Redesigning a Minibinder Against a DUF123 Domain-Containing Protein

The target is a DUF123 domain-containing protein from the bacterium Nisaea; the chain used here may be one domain of it. The binder is a minibinder of 72 residues, mostly two helices joined by a loop. Every structure and every effect on binding described below comes from a prediction model, not from a laboratory measurement.

Target sequence: MSGTALDGLAEAIRALVPECGDLHQSPESLRSDPGSYLLLLHLPAPLAATVRDRPADLPAGFYVYAGSARGPGGISARLGRHLRGDGKQRWHIDQVTARADQRAGFDFSEMTECDLIGRLTADGAFSPPVAGFGSSDCGTCKAHFLRYAPSSGS

Starting binder sequence: QHFNKSEEILYFFFAAILDFLGQLLEILEENDDKNSREYRFLLELLEIFEDYIDYFEEKEYKEEKKKKKKKQ

A model of the two together, with the target as the first chain:
């Protein structure tokens, strides 16, 4: 039944970002070109994370992270690492991917991670649970990690 | 080995640099210097080296997967 939960998040993202292509659930379907990505995650239980030396309590639910992959392995290497979820804890997002019970991603050739975050935050259902997560000092966006919490289940 | 000699040397070199950069970033964070030009520069360097490490680890993952398929 878990795949149904990410399908809803993916549909919400597609509505805001029609440039989305296929939703990838395994590293084997990823291409190696450079680009940006959206990493979709479901947390089945709350997570007590630490971000920049501050505690961040993440409720159970749905999350999306925007990142870039410009290195020699491109999208396949970076997003694939996140989809495997078993990598060493090198990134703040690794705390979350390690505890997610579902992981999937969209890849993009021409949109930046800031473009993607801008599209998603135009909708009130997406908001940053932790200020500054993944966005260092990006000039236009202040967080690259968003929680998806639609306002009504009815 | 999944890497040739050059790739293996670069992997260990980049891993050592990552560890060093991580320690420097921790020092700057403890001193509340996260908005400095030095902090941002070190973050950019860290990301570059992590990109390369991701590339090497993907090659290892793919080789391990091939070996598991042959044993099935």
């Amino acid at each position: 039944m878990s795949g149904t939960a990410l399908d809803g998040l993916a549909e919400a993202i597609r509505a805001l970002v029609p440039e989305c292509g296929d939703l990838h659930q395994s590293p084997e379907s990823l291409r190696s070109d450079p680009g940006s990505y959206l990493l979709l995650l479901h947390l089945p239980a709350p997570l007590a994370a630490t971000v920049r030396d501050r505690p961040a309590d993440l409720p159970a639910g749905f999350y999306v992270y925007a990142g870039s992959a410009r290195g020699p392995g491109g999208i396949s290497a970076r997003l694939g690492r996140h989809l495997r979820g078993d990598g060493k804890q090198r990134w703040h997002i690794d705390q979350v991917t390690a505890r997610a019970d579902q992981r999937a991603g969209f890849d993009f050739s021409e949109m930046t991670e800031c473009d993607l975050i801008g599209r998603l935050t135009a909708d009130g259902a997406f908001s940053p649970p932790v200020a500054g997560f993944g966005s260092s000092d990006c000039g236009t966006c202040k967080a690259h990690f968003l929680r998806y919490a639609p306002s009504s289940g009815s | 080995q999944h890497f040739n000699k050059s790739e293996e040397i670069l992997y260990f070199f980049f891993a050592a640099i990552l560890d060093f950069l991580g320690q420097l970033l921790e020092i700057l964070e403890e001193n509340d210097d996260k908005n400095s030009r030095e902090y941002r520069f070190l973050l950019e360097l860290l990301e570059i080296f992590e990109d390369y490490i991701d590339y090497f680890e993907e090659k290892e993952y793919k080789e391990e997967k091939k070996k598991k398929k042959k044993k099935q």

The target's site is strongly basic. Arg78, Arg81 and Arg84 lie on helices, and Lys88, Arg90 and Trp91 on a loop. Around them sit a small polar patch (Ser76, Ala77), a loop with Gly71 and Pro72, an edge with Pro27 and Glu28, and a further patch with Arg52, Asp53 and Arg54. The starting binder meets this surface almost entirely with helix 2. Its Asp51 and Asp54 form salt bridges with the target's Arg78, and Asp54 also reaches Arg81 and Arg90. Its Glu47 and Glu50 lie against Trp91, Tyr52 and Tyr55 against Pro72, and Glu58 hydrogen-bonds to Ser76. Tyr61 and Lys65 cover the Glu28 end.

Step 1. The changes are Asp51→Glu/Asp54→Glu/Glu57→Ser/Glu58→Tyr, all on helix 2. Together they are predicted to be harmful, so the starting design remains the running best. Before the change, the two aspartates and Glu57 form salt bridges with target arginines, while Glu58 hydrogen-bonds to the target's Ser76. The model gives no reliable placement for the variant, so its new contacts cannot be read. One plausible factor is charge: Ser57 and Tyr58 remove two acids from a helix that faces a basic surface.

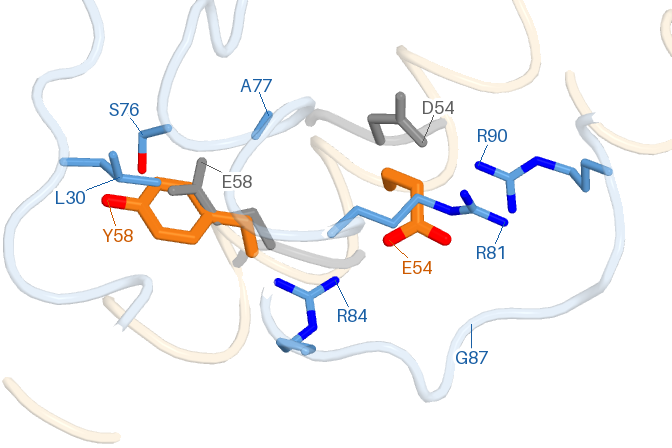
Asp54→Glu and Glu58→Tyr near the target's Ser76, Ala77, Arg81 and Arg90, with the variant laid onto the earlier design's pose; old side chains are gray, new ones orange and target residues blue. Only one of the repeated predictions is pictured each time, with dashes for its possible hydrogen bonds; some don't hold up in repeat predictions, and the text doesn't count them.

Step 2. Next come Glu47→Lys/Tyr55→Ala/Glu58→Gln/Tyr61→Phe, again on helix 2. Predicted binding is weaker, and the running best is unchanged. In that design Glu47 lies against the target's Trp91, Tyr55 against Pro72, and Tyr61 touches Pro27 and Arg84 while hydrogen-bonding to Glu28. Once more the variant has no dependable pose. Lys47 may be a poor fit because it brings a positive charge to an arginine-rich surface, but the four changes cannot be separated.

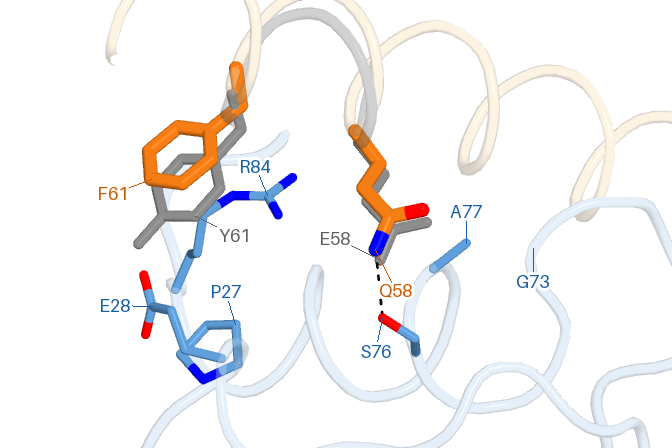
Glu58→Gln and Tyr61→Phe beside the target's Pro27, Glu28, Ser76, Ala77 and Arg84.

Step 3. This step tries Glu29→Leu/Tyr52→Leu/Glu58→Thr/Lys65→Glu. The set is predicted to be deleterious, and it is not carried forward. Glu29, on helix 1, has no steady partner beforehand. Tyr52 rests on the target's Pro72, and Lys65 pairs with Glu28. The variant's position is too uncertain to show what replaces these contacts. The clearest suspect is Lys65→Glu, which would set an acid near the target's own acidic Glu28.

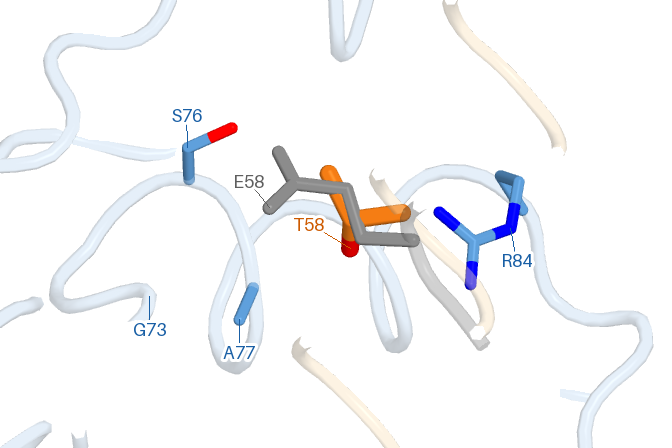
Glu58→Thr near the target's Ser76, Ala77 and Arg84.

Step 4. The changes are Ile53→Val/Asp54→Phe. Their combined effect is predicted to be neutral, and the running best stays in place. Val53 loses the contact Ile53 had with the target's Arg90. Phe54 gives up salt bridges with Arg78, Arg81 and Arg90, yet it lies against Ala77, Arg78, Arg81 and Trp91. Elsewhere Asp19 gains a salt bridge with Arg90 as Glu57 loses its own. Broad contact from the aromatic ring may roughly repay the lost charge pairing.

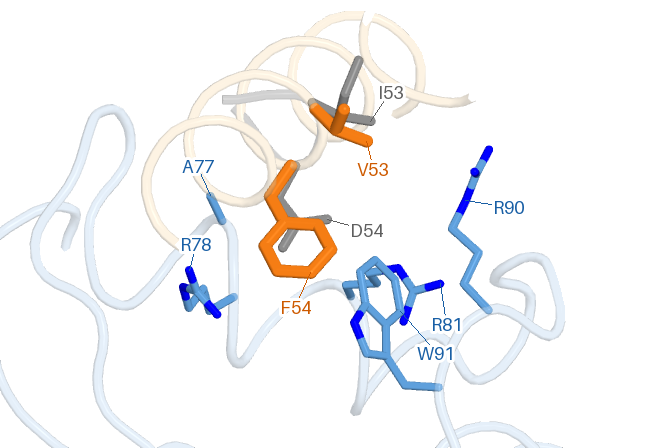
Ile53→Val and Asp54→Phe among the target's Ala77, Arg78, Arg81, Arg90 and Trp91.

Step 5. Now Phe20→Ile/Gly22→His/Lys34→Val/Glu50→Gln are made together. The modelled interaction gets stronger, and this variant becomes the running best. Position 20 on helix 1 has no steady contact before or after. His22 lightly meets the target's Arg90, where glycine met nothing, and Val34, in the loop, keeps a slight contact with Arg52. Gln50 stays against Trp91. Around them, Glu29 now touches Arg52 and Asp32 pairs with Arg54, though Asp54 loses its salt bridge with Arg90. Removing Lys34's positive charge from beside Arg52 may help, but no single change can be credited.

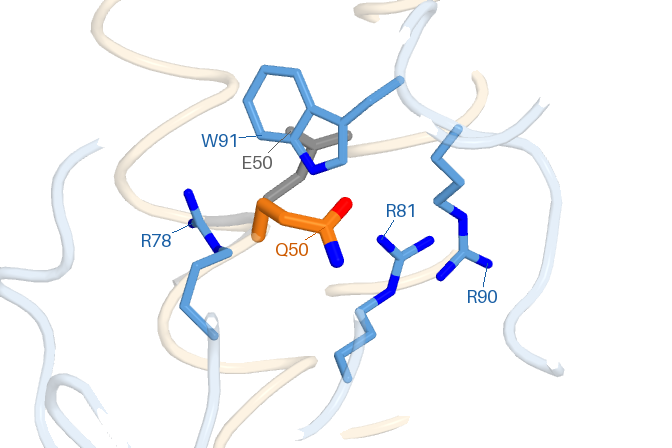
Glu50→Gln near the target's Arg78, Arg81, Arg90 and Trp91.

Step 6. Leu18→Ala/Glu47→Asp/Asp51→Ser/Tyr61→Phe follow. This set is predicted to bind much more tightly, and it is carried forward as the running best. The smaller Ala18 makes firmer contact with the target's Arg90 than Leu18 did. Asp47 keeps the salt bridge with Arg78, adds a hydrogen bond to it from its own backbone, and touches Trp91. Ser51 gives up Asp51's salt bridge with Arg78 and its side-chain hydrogen bond to the backbone of Gly71. Phe61 loses the hydrogen bond to Glu28 but still covers Pro27, Glu28 and Arg84. Asp19 also gains salt bridges with Lys88 and Arg90. These new charge pairs may outweigh the ones lost, although the set does not show which change matters most.

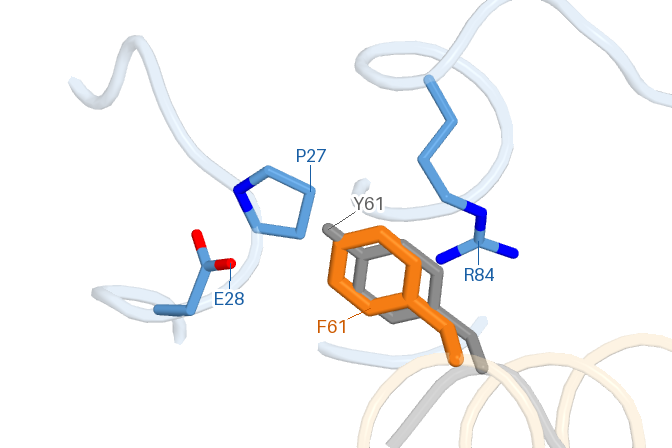
Tyr61→Phe against the target's Pro27, Glu28 and Arg84.

Step 7. The next changes are Gln50→Ser/Tyr52→Glu/Ile53→Ala/Glu58→Leu. They are predicted to weaken binding, so the running best holds. Ser50 trades hydrogen bonds with the target's Arg90 and Trp91 for one with Arg78. Glu52 still touches Pro72, and Ala53 stays only lightly in contact with Arg90. Leu58 keeps its place on Ser76 and Ala77 but cannot hydrogen-bond to Ser76. That lost polar contact is one likely contributor among several.

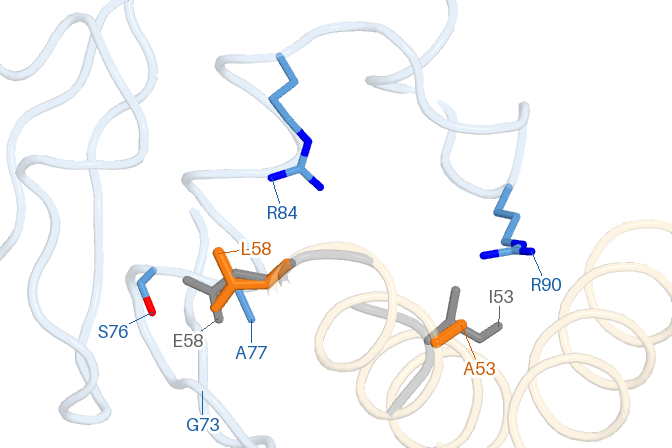
Ile53→Ala and Glu58→Leu near the target's Ser76, Ala77, Arg84 and Arg90.

Step 8. Both changes here are on helix 1: Ala18→Phe/Asp19→Glu. The pair is predicted to be harmful and is set aside. Phe18 reaches the target's Trp91 as well as Arg90. Glu19 keeps its salt bridge with Arg90 but loses the one with Lys88. Nearby, His22 loses contact with Arg90, and Glu29 loses its hydrogen bond to His92. The bulk of Phe18 may disturb its neighbors, which would offset its own added contact.

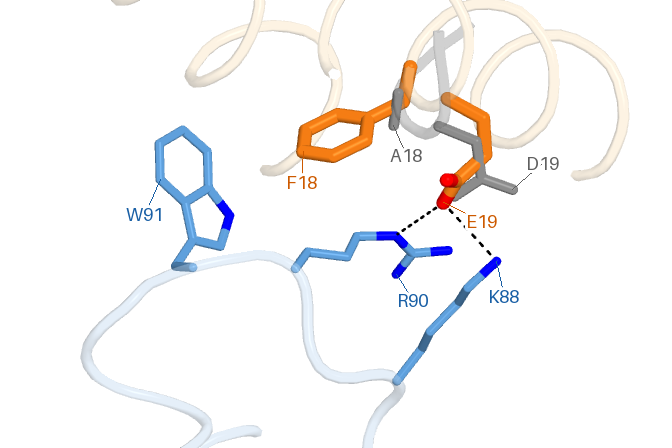
Ala18→Phe and Asp19→Glu around the target's Lys88, Arg90 and Trp91.

Step 9. Here the changes are His22→Phe/Glu44→Ser/Ile53→Ala/Phe61→Tyr. The modelled interaction gets weaker, leaving the running best as it was. Phe22 touches the target's Gln89 and Arg90, position 44 has no steady contact either way, and Ala53 loses its slight touch on Arg90. Tyr61 recovers the hydrogen bond to Glu28 and keeps all of Phe61's neighbors. That regained bond does not rescue the set. Gln50 also loses its hydrogen bond to Trp91, which may be part of the cost.

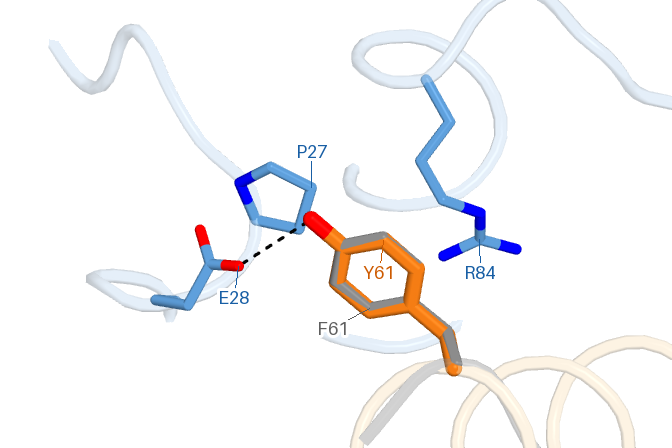
Phe61→Tyr beside the target's Pro27, Glu28 and Arg84.

Step 10. The changes are Glu30→Lys/Leu46→Ala. Together they are predicted to be beneficial, and they enter the running best. Residue 30, on helix 1, lies against the target's Asp53 before and after, but an acid facing an acid becomes a base facing an acid. Ala46 stays in contact with Trp91 despite its smaller side chain, and His22 now touches Trp91 too. Two hydrogen bonds disappear: Glu29 with His92, and Gln50 with Arg90. Replacing like charges with opposite ones at Asp53 is the simplest explanation, though Leu46→Ala was not tested apart from it.

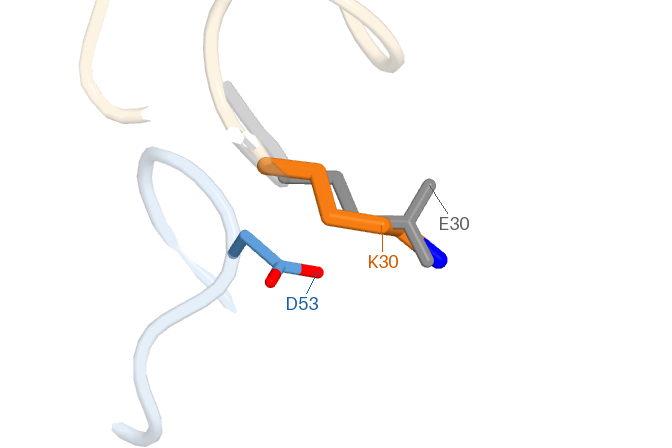
Glu30→Lys facing the target's Asp53.

Step 11. This step combines Glu29→Ala/Val34→Ile/Asp47→His/Ser51→Asp. Predicted binding is weaker, and none of the four is kept. Ala29 still touches the target's Arg52, while Ile34 meets it less firmly than Val34. His47 holds on to Trp91 but loses both the salt bridge and the backbone hydrogen bond to Arg78. Asp51 restores a salt bridge with Arg78 and contact with Gly71. An acid at 51 apparently does not make up for losing the one at 47.

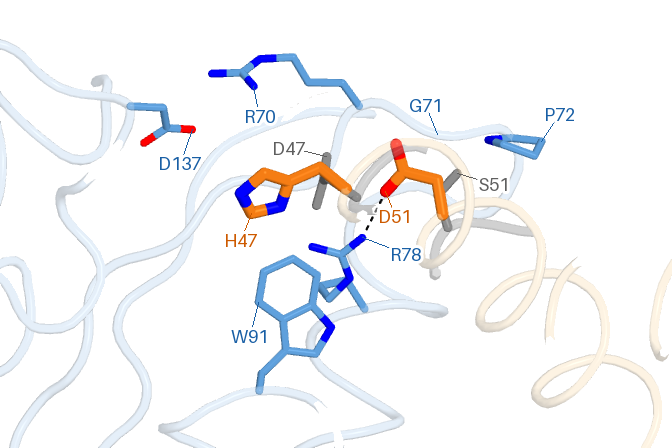
Asp47→His and Ser51→Asp near the target's Gly71, Pro72, Arg78 and Trp91.

Step 12. Ala18→Tyr/Lys30→His/Ala46→Met/Glu58→Met are tried next. The set is predicted to be strongly deleterious, so the running best stands. Every changed residue still touches its former target partners, and His30 even hydrogen-bonds to Asp53. However, Met58 loses the hydrogen bond to Ser76, Asp19 loses its salt bridge with Arg90, and His22 loses Arg90 and Trp91. Larger side chains at 18 and 46 may crowd the place where helix 1 meets Arg90.

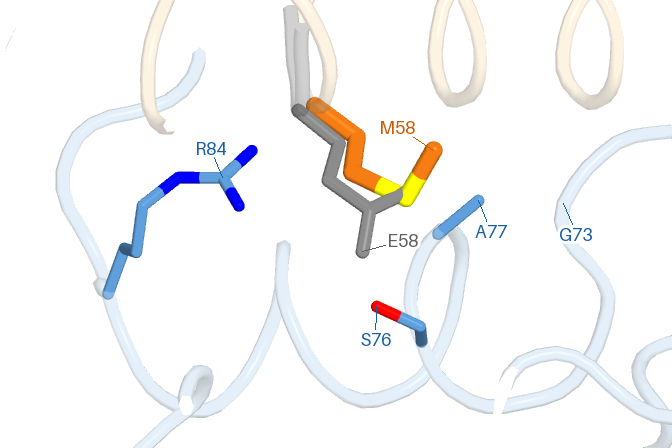
Glu58→Met near the target's Ser76, Ala77 and Arg84.

Step 13. The changes are Glu29→Lys/Arg40→Phe/Leu43→Met/Tyr55→Asp. Binding is predicted to be much weaker, and the running best is retained. Lys29 lies against the target's Arg52, placing two positive charges together. Phe40 loses the side-chain hydrogen bond that Arg40 made to the backbone of Ser136. Met43 gains firmer contact with Trp91, and Asp55 still touches Pro72. Asp32 also loses its salt bridge with Arg54. Repulsion at Arg52 is a reasonable partial explanation.

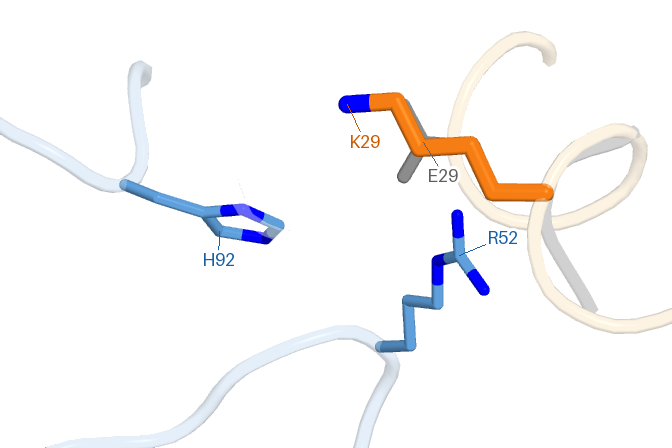
Glu29→Lys near the target's Arg52 and His92, with the old binder laid onto the new pose.

Step 14. Two helix 2 changes come together: Gln50→Trp/Tyr52→Val. They are predicted to be harmful and go no further. Trp50 covers the target's Arg90 and Trp91 but loses Gln50's hydrogen bond to Trp91. Val52 still touches Pro72. Asp54 and Glu57 gain salt bridges with Arg90, and Glu57 also pairs with Lys88, while Asp19 loses both of these partners and Ala18 loses Arg90. The large Trp50 may favor helix 2's contacts at helix 1's expense.

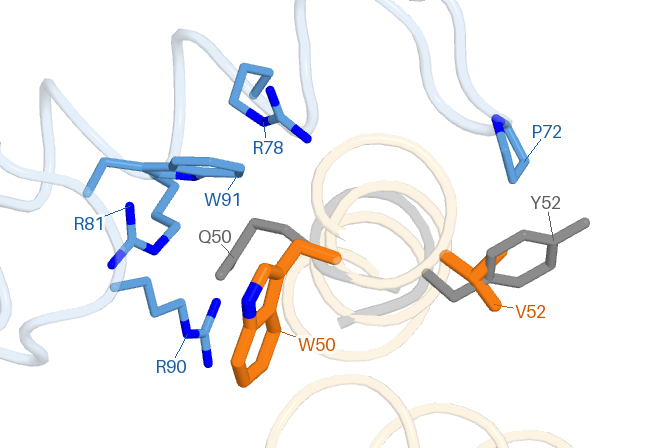
Gln50→Trp and Tyr52→Val near the target's Pro72, Arg90 and Trp91.

Step 15. Now Ala15→Trp/Ser51→Asp/Asp54→Phe/Glu58→Asn are combined. The modelled interaction gets much weaker, and the running best does not change. Trp15 touches the target's Lys88 and Arg90, but the backbone hydrogen bond from position 15 to Arg90 is gone. Asp51 regains its salt bridge with Arg78. Phe54 loses salt bridges with Arg78 and Arg81 while gaining Trp91, much as in step 4, where the same change was part of a neutral pair. Asn58 keeps both the hydrogen bond to Ser76 and the contact with Ala77, so the contacts at 58 do not explain the drop. The bulky Trp15 may be one cause, since Ala18 and Asp19 lose contacts nearby.

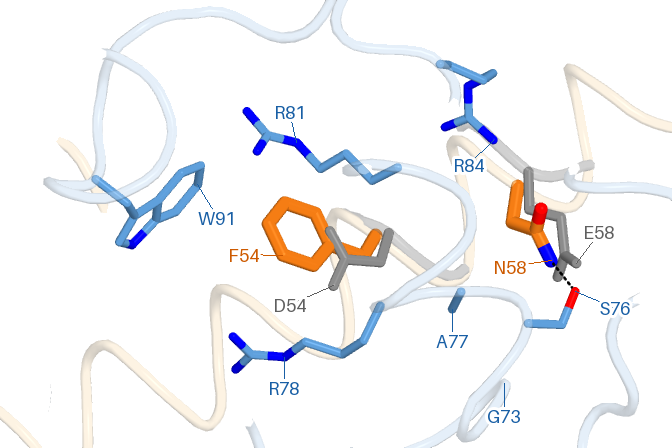
Asp54→Phe and Glu58→Asn among the target's Ser76, Ala77, Arg78, Arg81 and Trp91.

Step 16. The changes are Gln50→Tyr/Tyr55→Glu/Glu58→Asn/Phe61→Lys. They are predicted to be severely harmful, and the running best is kept. In it, Gln50 hydrogen-bonds to the target's Trp91, Tyr55 lies on Pro72, and Phe61 covers Pro27, Glu28 and Arg84. The variant's pose is too uncertain to interpret. Lys61 is a likely problem, as it replaces an aromatic ring with a positive charge near Arg84.

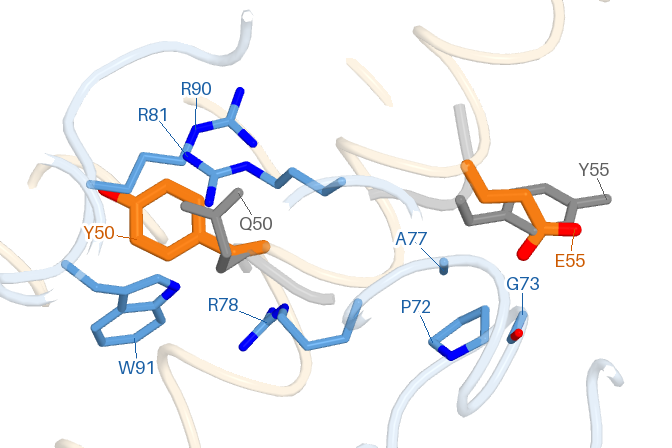
Gln50→Tyr and Tyr55→Glu near the target's Pro72, Arg78, Arg90 and Trp91.

Step 17. This step makes His22→Phe/Arg37→Lys/Ile53→Ala/Glu58→Leu. Predicted binding is again weaker, so the running best remains. Phe22 still touches the target's Arg90 and Trp91 but loses His22's side-chain hydrogen bond to the backbone of Arg90. Position 37 has no steady contact in either version, and Ala53 loses its light touch on Arg90. Leu58 stays on Ser76 and Ala77 without the hydrogen bond. The shared theme may be polar side chains giving way to greasy ones that cannot replace their hydrogen bonds.

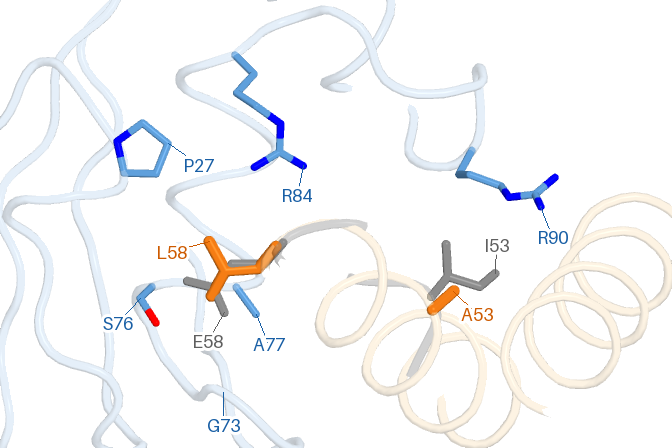
Ile53→Ala and Glu58→Leu near the target's Ser76, Ala77, Arg84 and Arg90.

Step 18. The changes are His22→Ala/Asp47→Met/Gln50→Leu/Phe61→Trp. The set is predicted to bind far more weakly and is not adopted. Ala22 has no steady contact with the target. Met47 loses the salt bridge and backbone hydrogen bond to Arg78, and Leu50 touches Arg90 and Trp91 without a hydrogen bond. Trp61 keeps the same neighbors as Phe61, so its contacts reveal no fault. Losing the acid opposite Arg78 is probably a major part of the result.

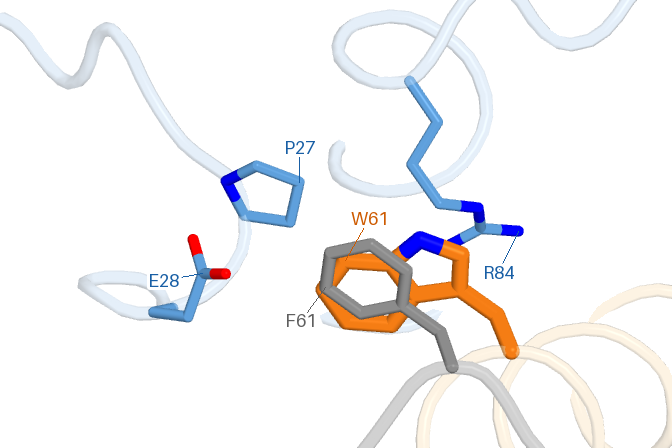
Phe61→Trp against the target's Pro27, Glu28 and Arg84.

The overall best is therefore the design reached at step 10, which is predicted to bind much more tightly than the starting one.

Final binder sequence: QHFNKSEEILYFFFAAIADILHQLLEILEKNDDVNSREYRFLLELADIFQSYIDYFEEKEFKEEKKKKKKKQ

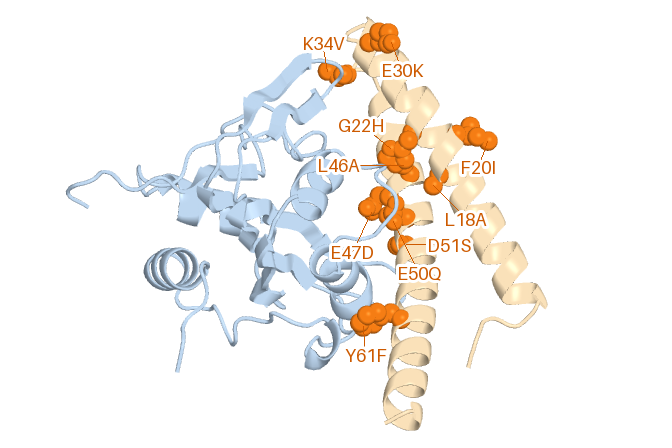
The whole final complex, with the target in pale blue, the binder in pale orange and the side chains that differ from the start shown as orange spheres.

What does this target want from a binder? Above all, the predictions favor acids facing its basic patch. Asp47 pairs with the target's Arg78, Asp54 with Arg78 and Arg81, and Asp19 with Lys88 and Arg90. Replacing Asp47 with His or Met accompanies losses. Position 54 is less clear, because Phe appears in one neutral set and one much weaker one. More acid is not always better: Ser51 belongs to the best design, and both sets that restore Asp51 are weaker.

Around Trp91 and Arg90, polar side chains of moderate size do best. Gln50 outperforms Ser, Trp, Tyr and Leu in the sets tried, and His22 outperforms Phe and Ala. Small alanines at 18 and 46 are favored over the bulkier replacements tested. On helix 2, Tyr52 and Tyr55 suit Pro72, and Phe61 suits the Pro27, Glu28 and Arg84 edge. Glu58 should stay: every replacement tried there belongs to a weaker set, even Asn, which keeps the hydrogen bond to Ser76.

At the far patch, charge should be matched: Lys30 toward Asp53, Glu29 toward Arg52 and Asp32 toward Arg54. What to avoid is a positive charge near the arginines, extra bulk where helix 1 meets Arg90, and greasy replacements for hydrogen-bonding side chains. Since nearly all these changes were made in groups, each lesson about a single position is a well-supported guess at most.